The target is peptidase inhibitor family I36 protein, from Streptosporangiaceae.

Target sequence: MKQAASSCPSGEICLWREKNYNGVPWRWSPSDGTRALPRNMLNHVYSFYASASGCFIDSGGERRRVSPGHFSRVYNTNFGTKVDTIAPFC

Starting nanobody, with residues numbered sequentially along the chain: QVQLQESGGGLVQAGGSLKLSCTASGLTSSIANLGWFRQIARKKREFVASILLDDGRTNYLDSVKGRFIISRDDAKNTLYLQMNSLKPEDTAVYYCAADNSLDDELDPDYVQYWGQGTQVTVSS

In silico complex, binder last:
Amino acid sequence: MKQAASSCPSGEICLWREKNYNGVPWRWSPSDGTRALPRNMLNHVYSFYASASGCFIDSGGERRRVSPGHFSRVYNTNFGTKVDTIAPFC
Amino acid sequence: QVQLQESGGGLVQAGGSLKLSCTASGLTSSIANLGWFRQIARKKREFVASILLDDGRTNYLDSVKGRFIISRDDAKNTLYLQMNSLKPEDTAVYYCAADNSLDDELDPDYVQYWGQGTQVTVSS
């Protein structure tokens, strides 16, 4: 089942430290503005669900646009483990 | 309504080539990932290849790397699988698939849209 969709409210993007949406997500909305990820999330974004649009930015400045409905149960270790910032726009 | 239709399957001798096509209609802006699976009777669908729509990054099943090439033509909303150096073990029904994931490979339990399948038979 898609537990992440039901547990990530509309208007938010939800990030997990573990694959398959295990644990308590860190939640963000575009109205929060550009945010550095909390220290315990750095290099540990292993799954996500997007119920809003946003932009993942990695430590090298690479950007990946996300839209409502986008997800990963096993976010790519090359990008997911390097994400340090989330922003409303790419 | 998203609809996927495969074509290009058939019978080919070992060592030969085939190019599969998958035409997509009704694609929504949330579709992020397209790919190919294959299925041998009485087995689970096996991931073959995928391409992310945003940046074009591809991923392949290890046993097909270097032989199969996934690509797409955005103007025609068509996904392709070029299959070269075919082996009898490549014999399967090939399915086109789409979902909203940004994963390196699609997970068959979470694929949102499937085509109807096209048979590829590789004779020895």

Everything that follows, structures and outcomes alike, was computed from models of the interface; none of it was measured in an experiment.

## Trial 1: Ala32Glu, Arg57Val, Leu102Glu

Three substitutions came together. In the starting nanobody, Ala32 in CDR1 rested on the target's His70. Arg57 in CDR2 sat near the target's Arg64, two positive charges side by side. Leu102 in CDR3 lay against Phe48 and Arg64 and shared a backbone-to-backbone hydrogen bond with Phe71.

The modelled interaction got much weaker, so the starting design remained the running best. The model could no longer place the nanobody reliably, which leaves no new contacts to read. One likely problem was Glu102, which put a charge where a greasy side chain had covered aromatic Phe48, but the three effects can't be separated.

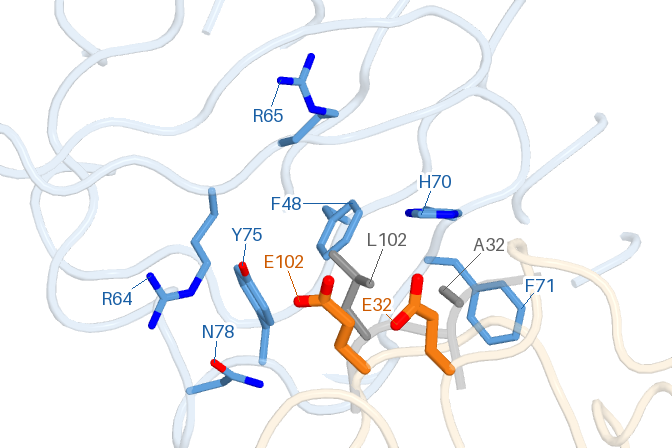
Ala32Glu and Leu102Glu near target residues Phe48, Arg64, His70 and Phe71, with the old side chains in gray, the new ones in orange and the target's residues in blue. Here and below, any dashes link polar atoms that lie close in one sampled model; the text goes by what most predictions agree on, which may be fewer bonds.

## Trial 2: Arg57Pro, Asn100Pro, Asp103Val

Arg57 was substituted again, this time alongside two CDR3 residues. Asn100 rested on the target's Phe71 and joined it through a backbone-to-backbone hydrogen bond. Asp103 hydrogen-bonded to Ser72 and touched Val74.

The modelled interaction was again much weaker, and the running best stood. No dependable placement came out of the model. Valine can't replace aspartate's hydrogen bond to Ser72, which may be part of the reason; the two prolines share the blame.

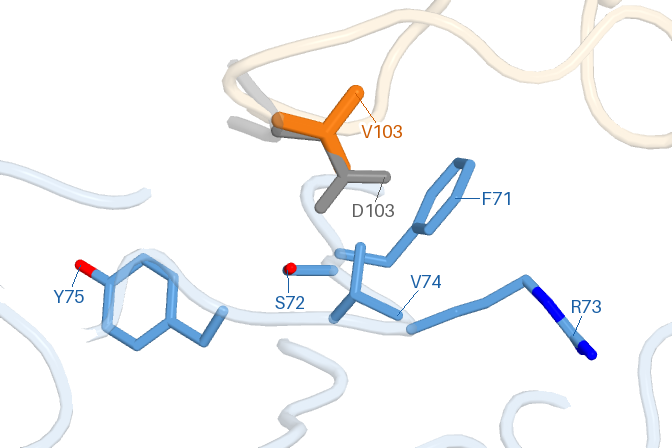
Asp103Val, laid onto the earlier design's pose, near target residues Phe71, Ser72, Arg73 and Val74.

## Trial 3: Asp103His, Tyr110Arg

Here Asp103, the partner of Ser72, was substituted together with Tyr110, a CDR3 residue whose ring lay against the target's Arg73.

This pair also left the modelled interaction much weaker, and the running best was unchanged. The pose was once more too uncertain to give contacts. A plausible inference is charge: Arg110 brought a positive group towards Arg73, which is positive too. The pair doesn't show how much His103 contributed.

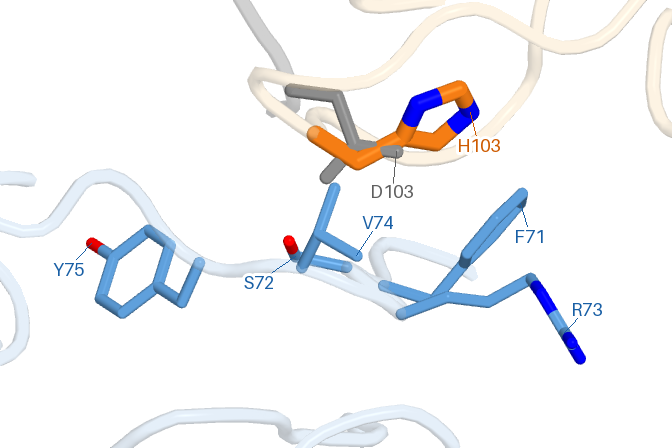
Asp103His, laid onto the earlier design's pose, near target residues Ser72, Arg73 and Val74.

## Trial 4: Ala32Pro, Leu102Trp

Two positions from the first trial returned with different side chains. Ala32 still rested on His70, and Leu102 still covered Phe48 and Arg64 while holding its backbone bond to Phe71.

Now the modelled interaction got stronger, and both substitutions were carried forward. Pro32 kept the contact with His70. Trp102 lay against Phe48 and His70, hydrogen-bonded to His70, kept the backbone link to Phe71 and added a bond from its own backbone to Asn78. Nearby, Asp54 came to rest on Arg64, and Asp103 reached the backbone of Arg73 and Val74. A salt bridge between Asp55 and Arg64 disappeared. Tryptophan's larger aromatic surface probably helped, though this pair alone couldn't prove it.

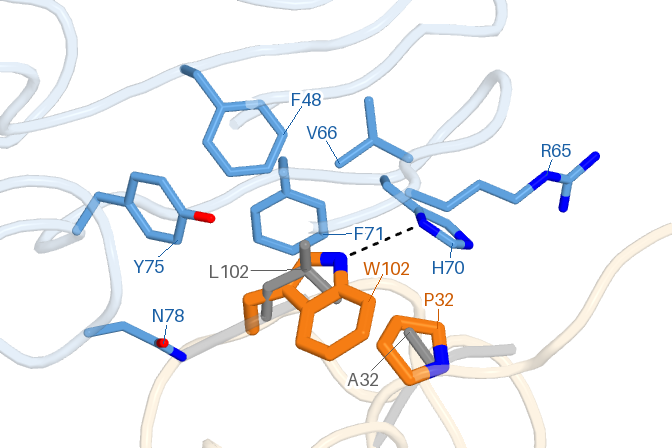
Ala32Pro and Leu102Trp near target residues Phe48, His70, Phe71 and Asn78.

## Trial 5: Pro32Asn, Asn100Tyr, Asp103Val

Against the new running best, three positions were substituted. Pro32 touched His70. Asn100 now lay against Gly69, His70 and Phe71, with its backbone bond to Phe71 intact. Asp103 bonded to Ser72 and to the backbone of Arg73 and Val74.

The result was a much weaker modelled interaction, and the previous design was kept. The model gave no trustworthy pose. Val103 again lacked the polar group that had made those bonds, a likely contributor, but Asn32 and Tyr100 changed at the same time.

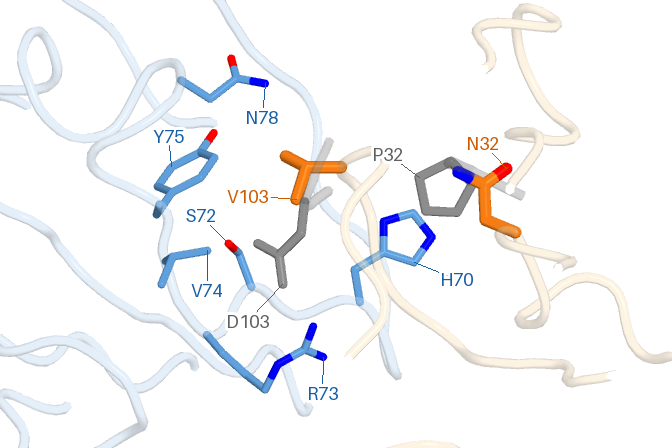
Pro32Asn and Asp103Val near target residues His70, Ser72, Arg73 and Val74.

## Trial 6: Trp102Leu

This single substitution put leucine back at 102 while Pro32 stayed. Trp102 had been covering Phe48 and His70, with hydrogen bonds to His70, Phe71 and Asn78.

The modelled interaction got weaker, so Trp102 was retained. Leu102 still touched Phe48 and His70, reached Tyr75 and kept the backbone bond to Phe71, but the bonds to His70 and Asn78 were gone. The salt bridge from Asp55 to Arg64 came back, evidently without making up the difference. With only one residue changed, the preference for tryptophan can be assigned to position 102 itself, probably because it offers both a broad aromatic face and a polar group.

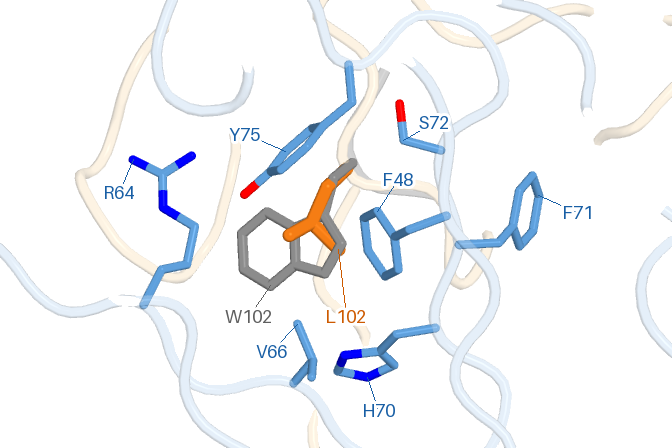
Trp102Leu near target residues Phe48, Arg64, His70, Phe71 and Tyr75.

## Trial 7: Asn100Leu, Ser101Leu, Trp102Met

Three neighbours in CDR3 became greasy, non-aromatic residues. Asn100 and Trp102 had the contacts just described, and Ser101, between them, rested on Phe71.

The modelled interaction became much weaker, and the running best held. No reliable placement was found. Methionine lacks tryptophan's aromatic ring and its hydrogen-bonding group, which fits the preceding trial, but the two leucines may have done as much harm.

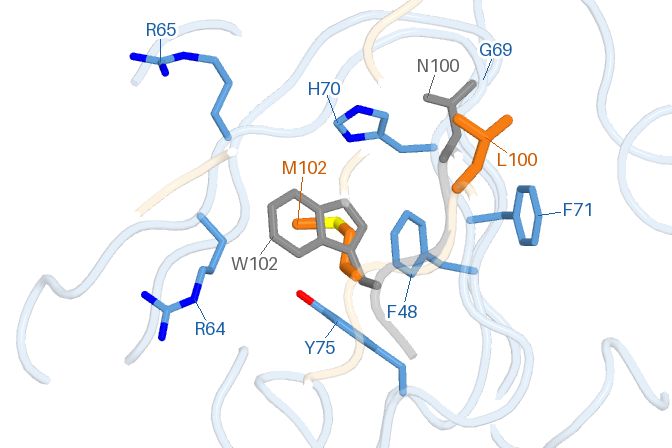
Asn100Leu and Trp102Met near target residues Phe48, Gly69, His70 and Phe71.

## Trial 8: Asp55Gly, Asp103Glu, Tyr110Gln

In the running best, Asp55 had no lasting contact with the target. Asp103 held Ser72 and the backbone of Arg73 and Val74. Tyr110 lay against Met1 and Arg73.

This combination made the modelled interaction stronger, and all three substitutions were carried forward. Gly55 made no lasting contact either. Glu103 touched Ser72, Arg73 and Val74, bonded to the backbone of Arg73 and formed a salt bridge with that arginine. Gln110 only grazed Phe71 and Arg73, and Trp102 lost its bond to Asn78. The likeliest gain is the new charge pairing, since glutamate keeps aspartate's negative charge on a longer side chain. The credit still belongs to the group.

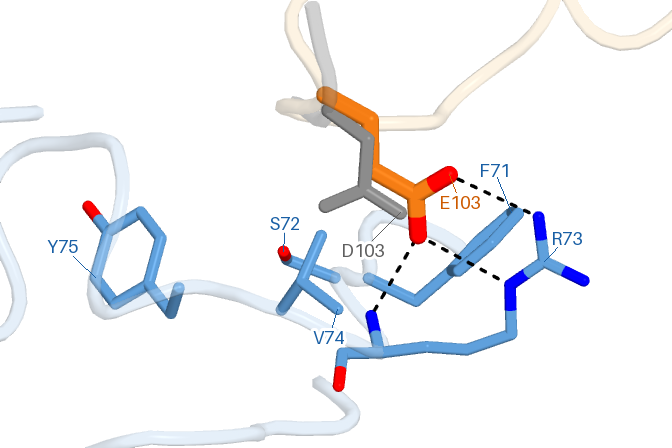
Asp103Glu near target residues Ser72, Arg73 and Val74.

## Trial 9: Pro32Ile, Asp54Gly, Arg57Ile

These substitutions fell in CDR1 and CDR2. Pro32 rested on His70, Asp54 on Arg64, and the side chain of Arg57 hydrogen-bonded to the backbone of Thr77.

The modelled interaction got much weaker, and none of the three was kept. Ile32 only skimmed His70, Gly54 had no lasting contact and Ile57 just brushed Asn78. Isoleucine can't make a side-chain hydrogen bond, which probably explains the lost link to Thr77, but not how the overall loss divides among the three.

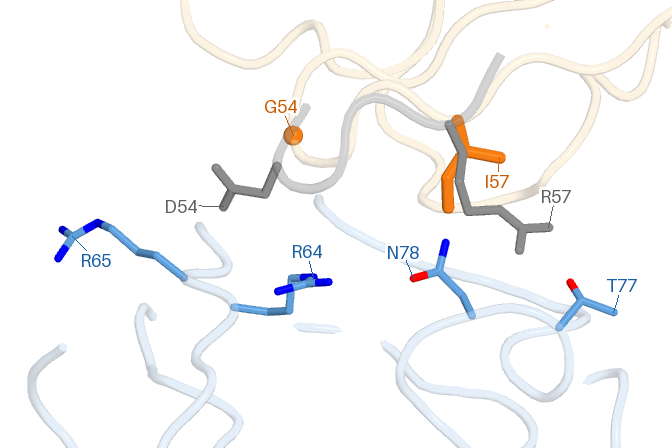
Asp54Gly and Arg57Ile near target residues Arg64, Thr77 and Asn78.

## Trial 10: Leu34Met

Leu34 belongs to CDR1 but had no lasting contact with the target. It was the only residue substituted.

Even so, the modelled interaction became stronger, and Met34 joined the running best. Met34 didn't touch the target either. The one gain was elsewhere: the backbone of Trp102 now hydrogen-bonded to Ser72. Any benefit was presumably indirect, and the contacts don't show how it arose.

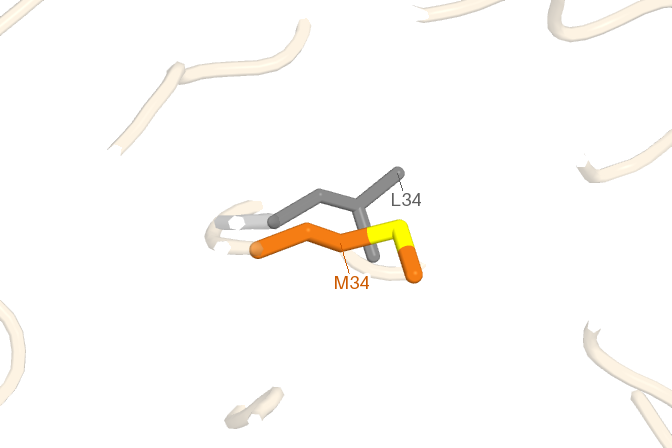
Leu34Met, with no target residue close enough to be drawn.

## Trial 11: Glu103Leu, Asp104Phe

Glu103 had its salt bridge and backbone bond to Arg73, along with contacts to Ser72 and Val74. Its neighbour Asp104 merely grazed Thr77.

With both substituted, the modelled interaction was much weaker, and the running best was kept. The pose could not be trusted. Leucine has no charge to pair with Arg73, a probable cause, although Phe104 arrived with it.

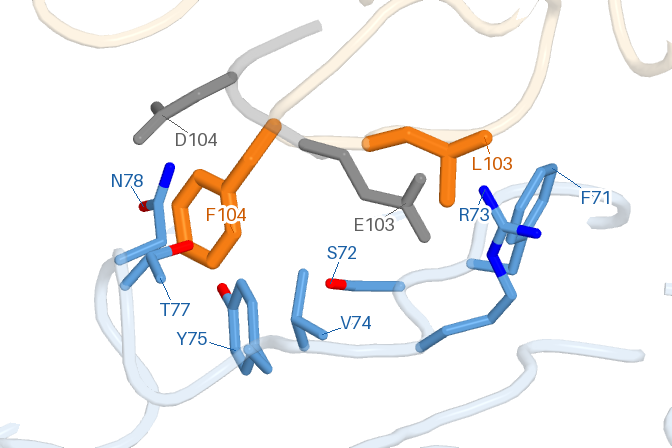
Glu103Leu and Asp104Phe, laid onto the earlier design's pose, near target residues Ser72, Arg73, Val74 and Thr77.

## Trial 12: Asn100His, Ser101Arg, Asp107Glu

Asn100 lay against Gly69, His70 and Phe71, Ser101 against Phe71, and Asp107, further along CDR3, formed a salt bridge with Arg73.

The modelled interaction dropped sharply, becoming much weaker, and the substitutions were discarded. Yet most contacts survived: His100 kept all those of Asn100, and Glu107 kept the salt bridge. Arg101 still touched Phe71 but now stood near Arg73. That repulsion between like charges is the clearest suspect, though it may not account for so large a loss.

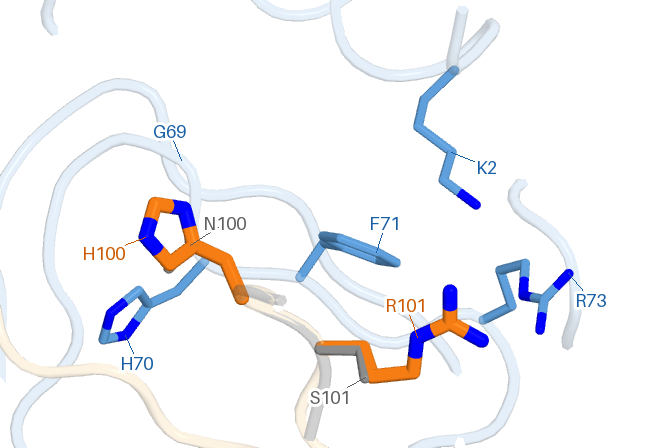
Asn100His and Ser101Arg near target residues Gly69, His70, Phe71 and Arg73.

## Trial 13: Ser101Asn, Glu103Phe

Ser101, resting on Phe71, was substituted along with Glu103, the partner of Arg73.

The pair gave a much weaker modelled interaction, leaving the running best in place. No firm pose emerged. Phenylalanine is bulky and uncharged, so it couldn't replace the salt bridge; what Asn101 did is unknown.

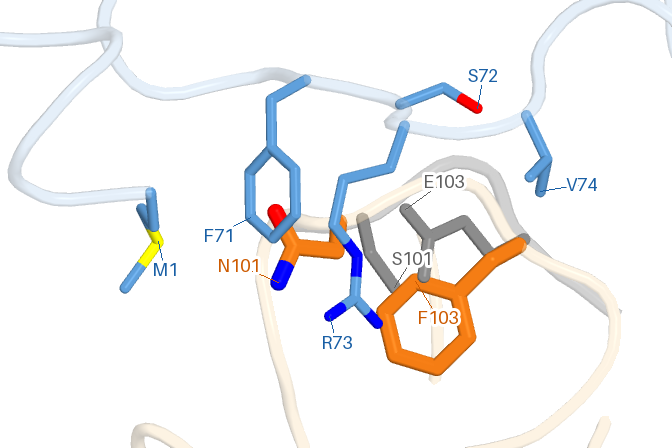
Ser101Asn and Glu103Phe, laid onto the earlier design's pose, near target residues Phe71, Ser72, Arg73 and Val74.

## Trial 14: Glu103Trp, Asp104Leu

The same glutamate was substituted again, now with Asp104, which had only its slight contact with Thr77.

Once more the modelled interaction was much weaker, and neither substitution was kept. The model didn't settle on a credible placement. Tryptophan, so useful at 102, carries no negative charge for Arg73 when placed at 103. Leu104 may also have contributed.

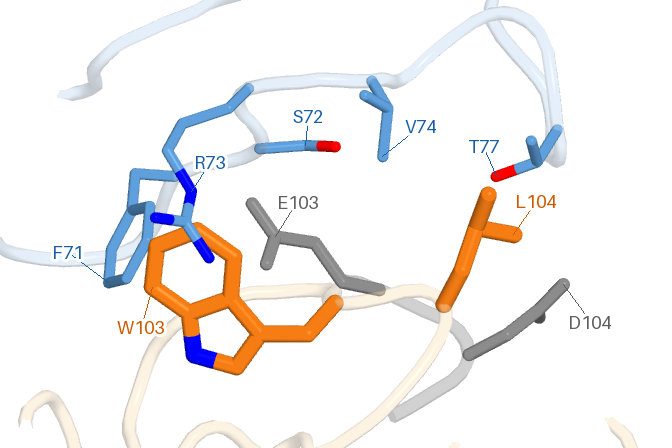
Glu103Trp and Asp104Leu, laid onto the earlier design's pose, near target residues Ser72, Arg73, Val74 and Thr77.

## Trial 15: Arg57Gln

Arg57 was substituted alone. Its side chain had been hydrogen-bonded to the backbone of Thr77.

The modelled interaction stayed about the same, and the running best kept its arginine. Gln57 preserved the bond to Thr77 and gained another to Asn78, with no clear benefit. Position 57 seems to need a polar side chain more than a positive charge.

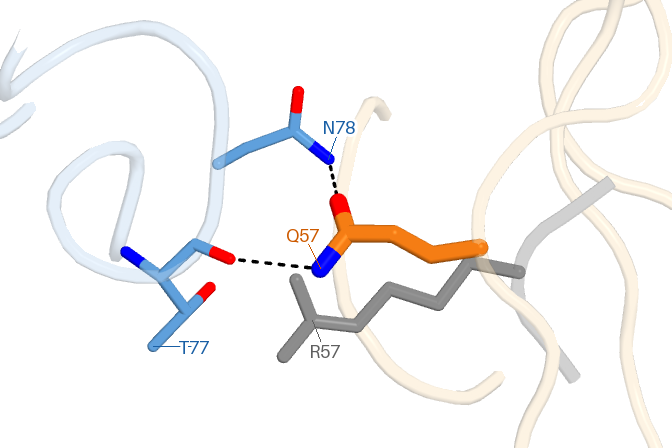
Arg57Gln near target residues Thr77 and Asn78.

## Trial 16: Arg57Lys, Asn100Thr

Arg57 still held the backbone of Thr77, and Asn100 still lay against Gly69, His70 and Phe71.

The modelled interaction got weaker, so both original residues stayed. Lys57 kept the bond to Thr77. Thr100 kept the backbone bond to Phe71 and its contact with His70, and bonded to the backbone of Gly69, but no longer lay against Phe71. That lost packing may be the reason, though the pair was not separated.

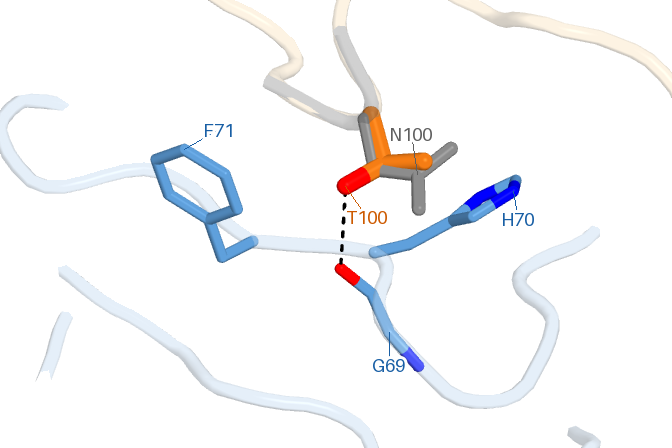
Asn100Thr near target residues Gly69, His70 and Phe71.

## Trial 17: Asp54Tyr

Asp54, in CDR2, rested on the target's Arg64 and was substituted alone.

The modelled interaction became weaker, and Asp54 was kept. Tyr54 had no lasting contact with the target. Losing a negative charge beside a positive arginine is the simplest explanation.

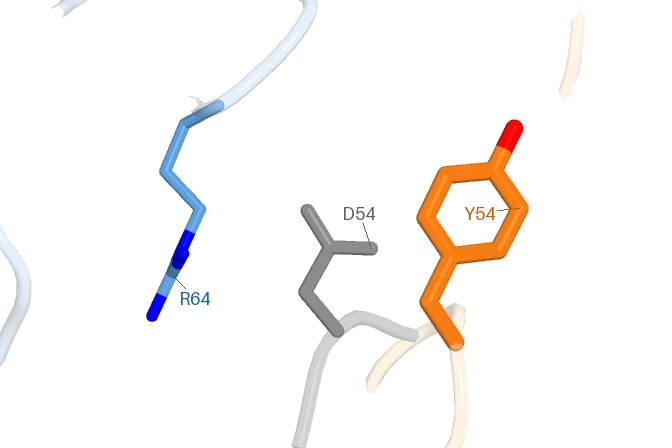
Asp54Tyr near target residue Arg64.

## Trial 18: Glu103Val

This time Glu103 was substituted with nothing else altered, its salt bridge and backbone bond to Arg73 both at stake.

The modelled interaction got much weaker, and the glutamate remained. Val103 touched only Val74; the contacts with Ser72 and Arg73 had gone. Because this was a single substitution, the loss belongs to position 103, and the missing charge and polarity are its likely source.

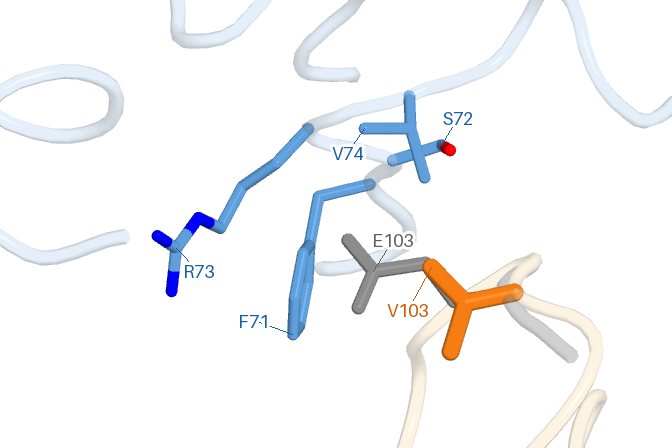
Glu103Val near target residues Ser72, Arg73 and Val74.

## Trial 19: Asp54Leu

Asp54 was again substituted alone, giving up its place against Arg64.

The modelled interaction was weaker, and the running best stood. Leu54 made no lasting contact. Like tyrosine, leucine has no negative charge to offer Arg64.

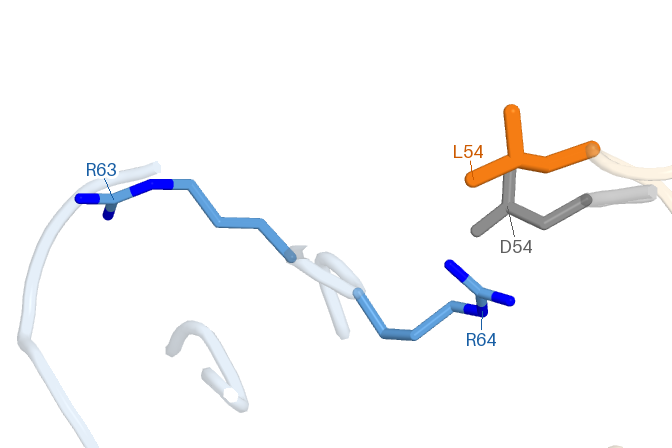
Asp54Leu near target residues Arg63 and Arg64.

## The best design

The best design was the one reached with Leu34Met. It combined Ala32Pro, Leu34Met, Asp55Gly, Leu102Trp, Asp103Glu and Tyr110Gln, and its modelled interaction was much stronger than that of the starting nanobody.

Final sequence: QVQLQESGGGLVQAGGSLKLSCTASGLTSSIPNMGWFRQIARKKREFVASILLDGGRTNYLDSVKGRFIISRDDAKNTLYLQMNSLKPEDTAVYYCAADNSWEDELDPDQVQYWGQGTQVTVSS

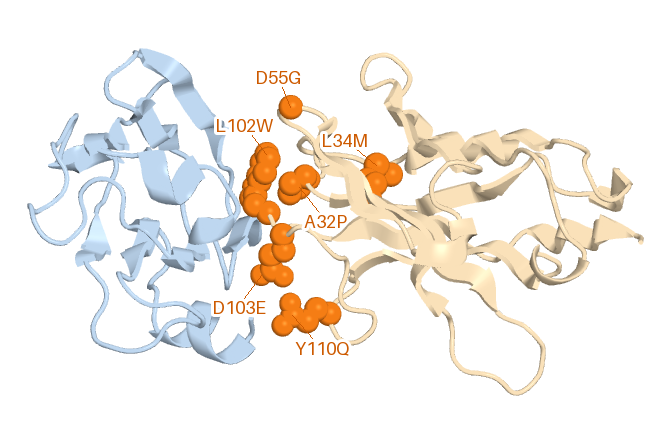
The whole final complex, with the target in pale blue, the nanobody in pale orange and the side chains that differ from the start as orange spheres.

## What this target wants from a binder

The predictions favor a CDR3 that carries most of the interface. Position 102 should be a large aromatic residue with a polar group: tryptophan, over Phe48, His70 and Tyr75, beat leucine in a direct comparison. Position 103 should be negative and long enough to pair with Arg73. Valine there was much worse on its own, and leucine, phenylalanine and tryptophan failed in combinations.

Asp107 also pairs with Arg73. Asn100 and Ser101 are best left alone, since every design that changed them was weaker, though neither was tested singly.

In CDR2, keep Asp54 facing Arg64, and keep a side chain at 57 that can hydrogen-bond to Thr77; arginine and glutamine were equivalent. In CDR1, Pro32 suits His70, but its own share of the gain is unproven. Met34 helped for reasons the contacts don't reveal.

Above all, avoid greasy residues at 103 and be wary of new positive charges near Arg73.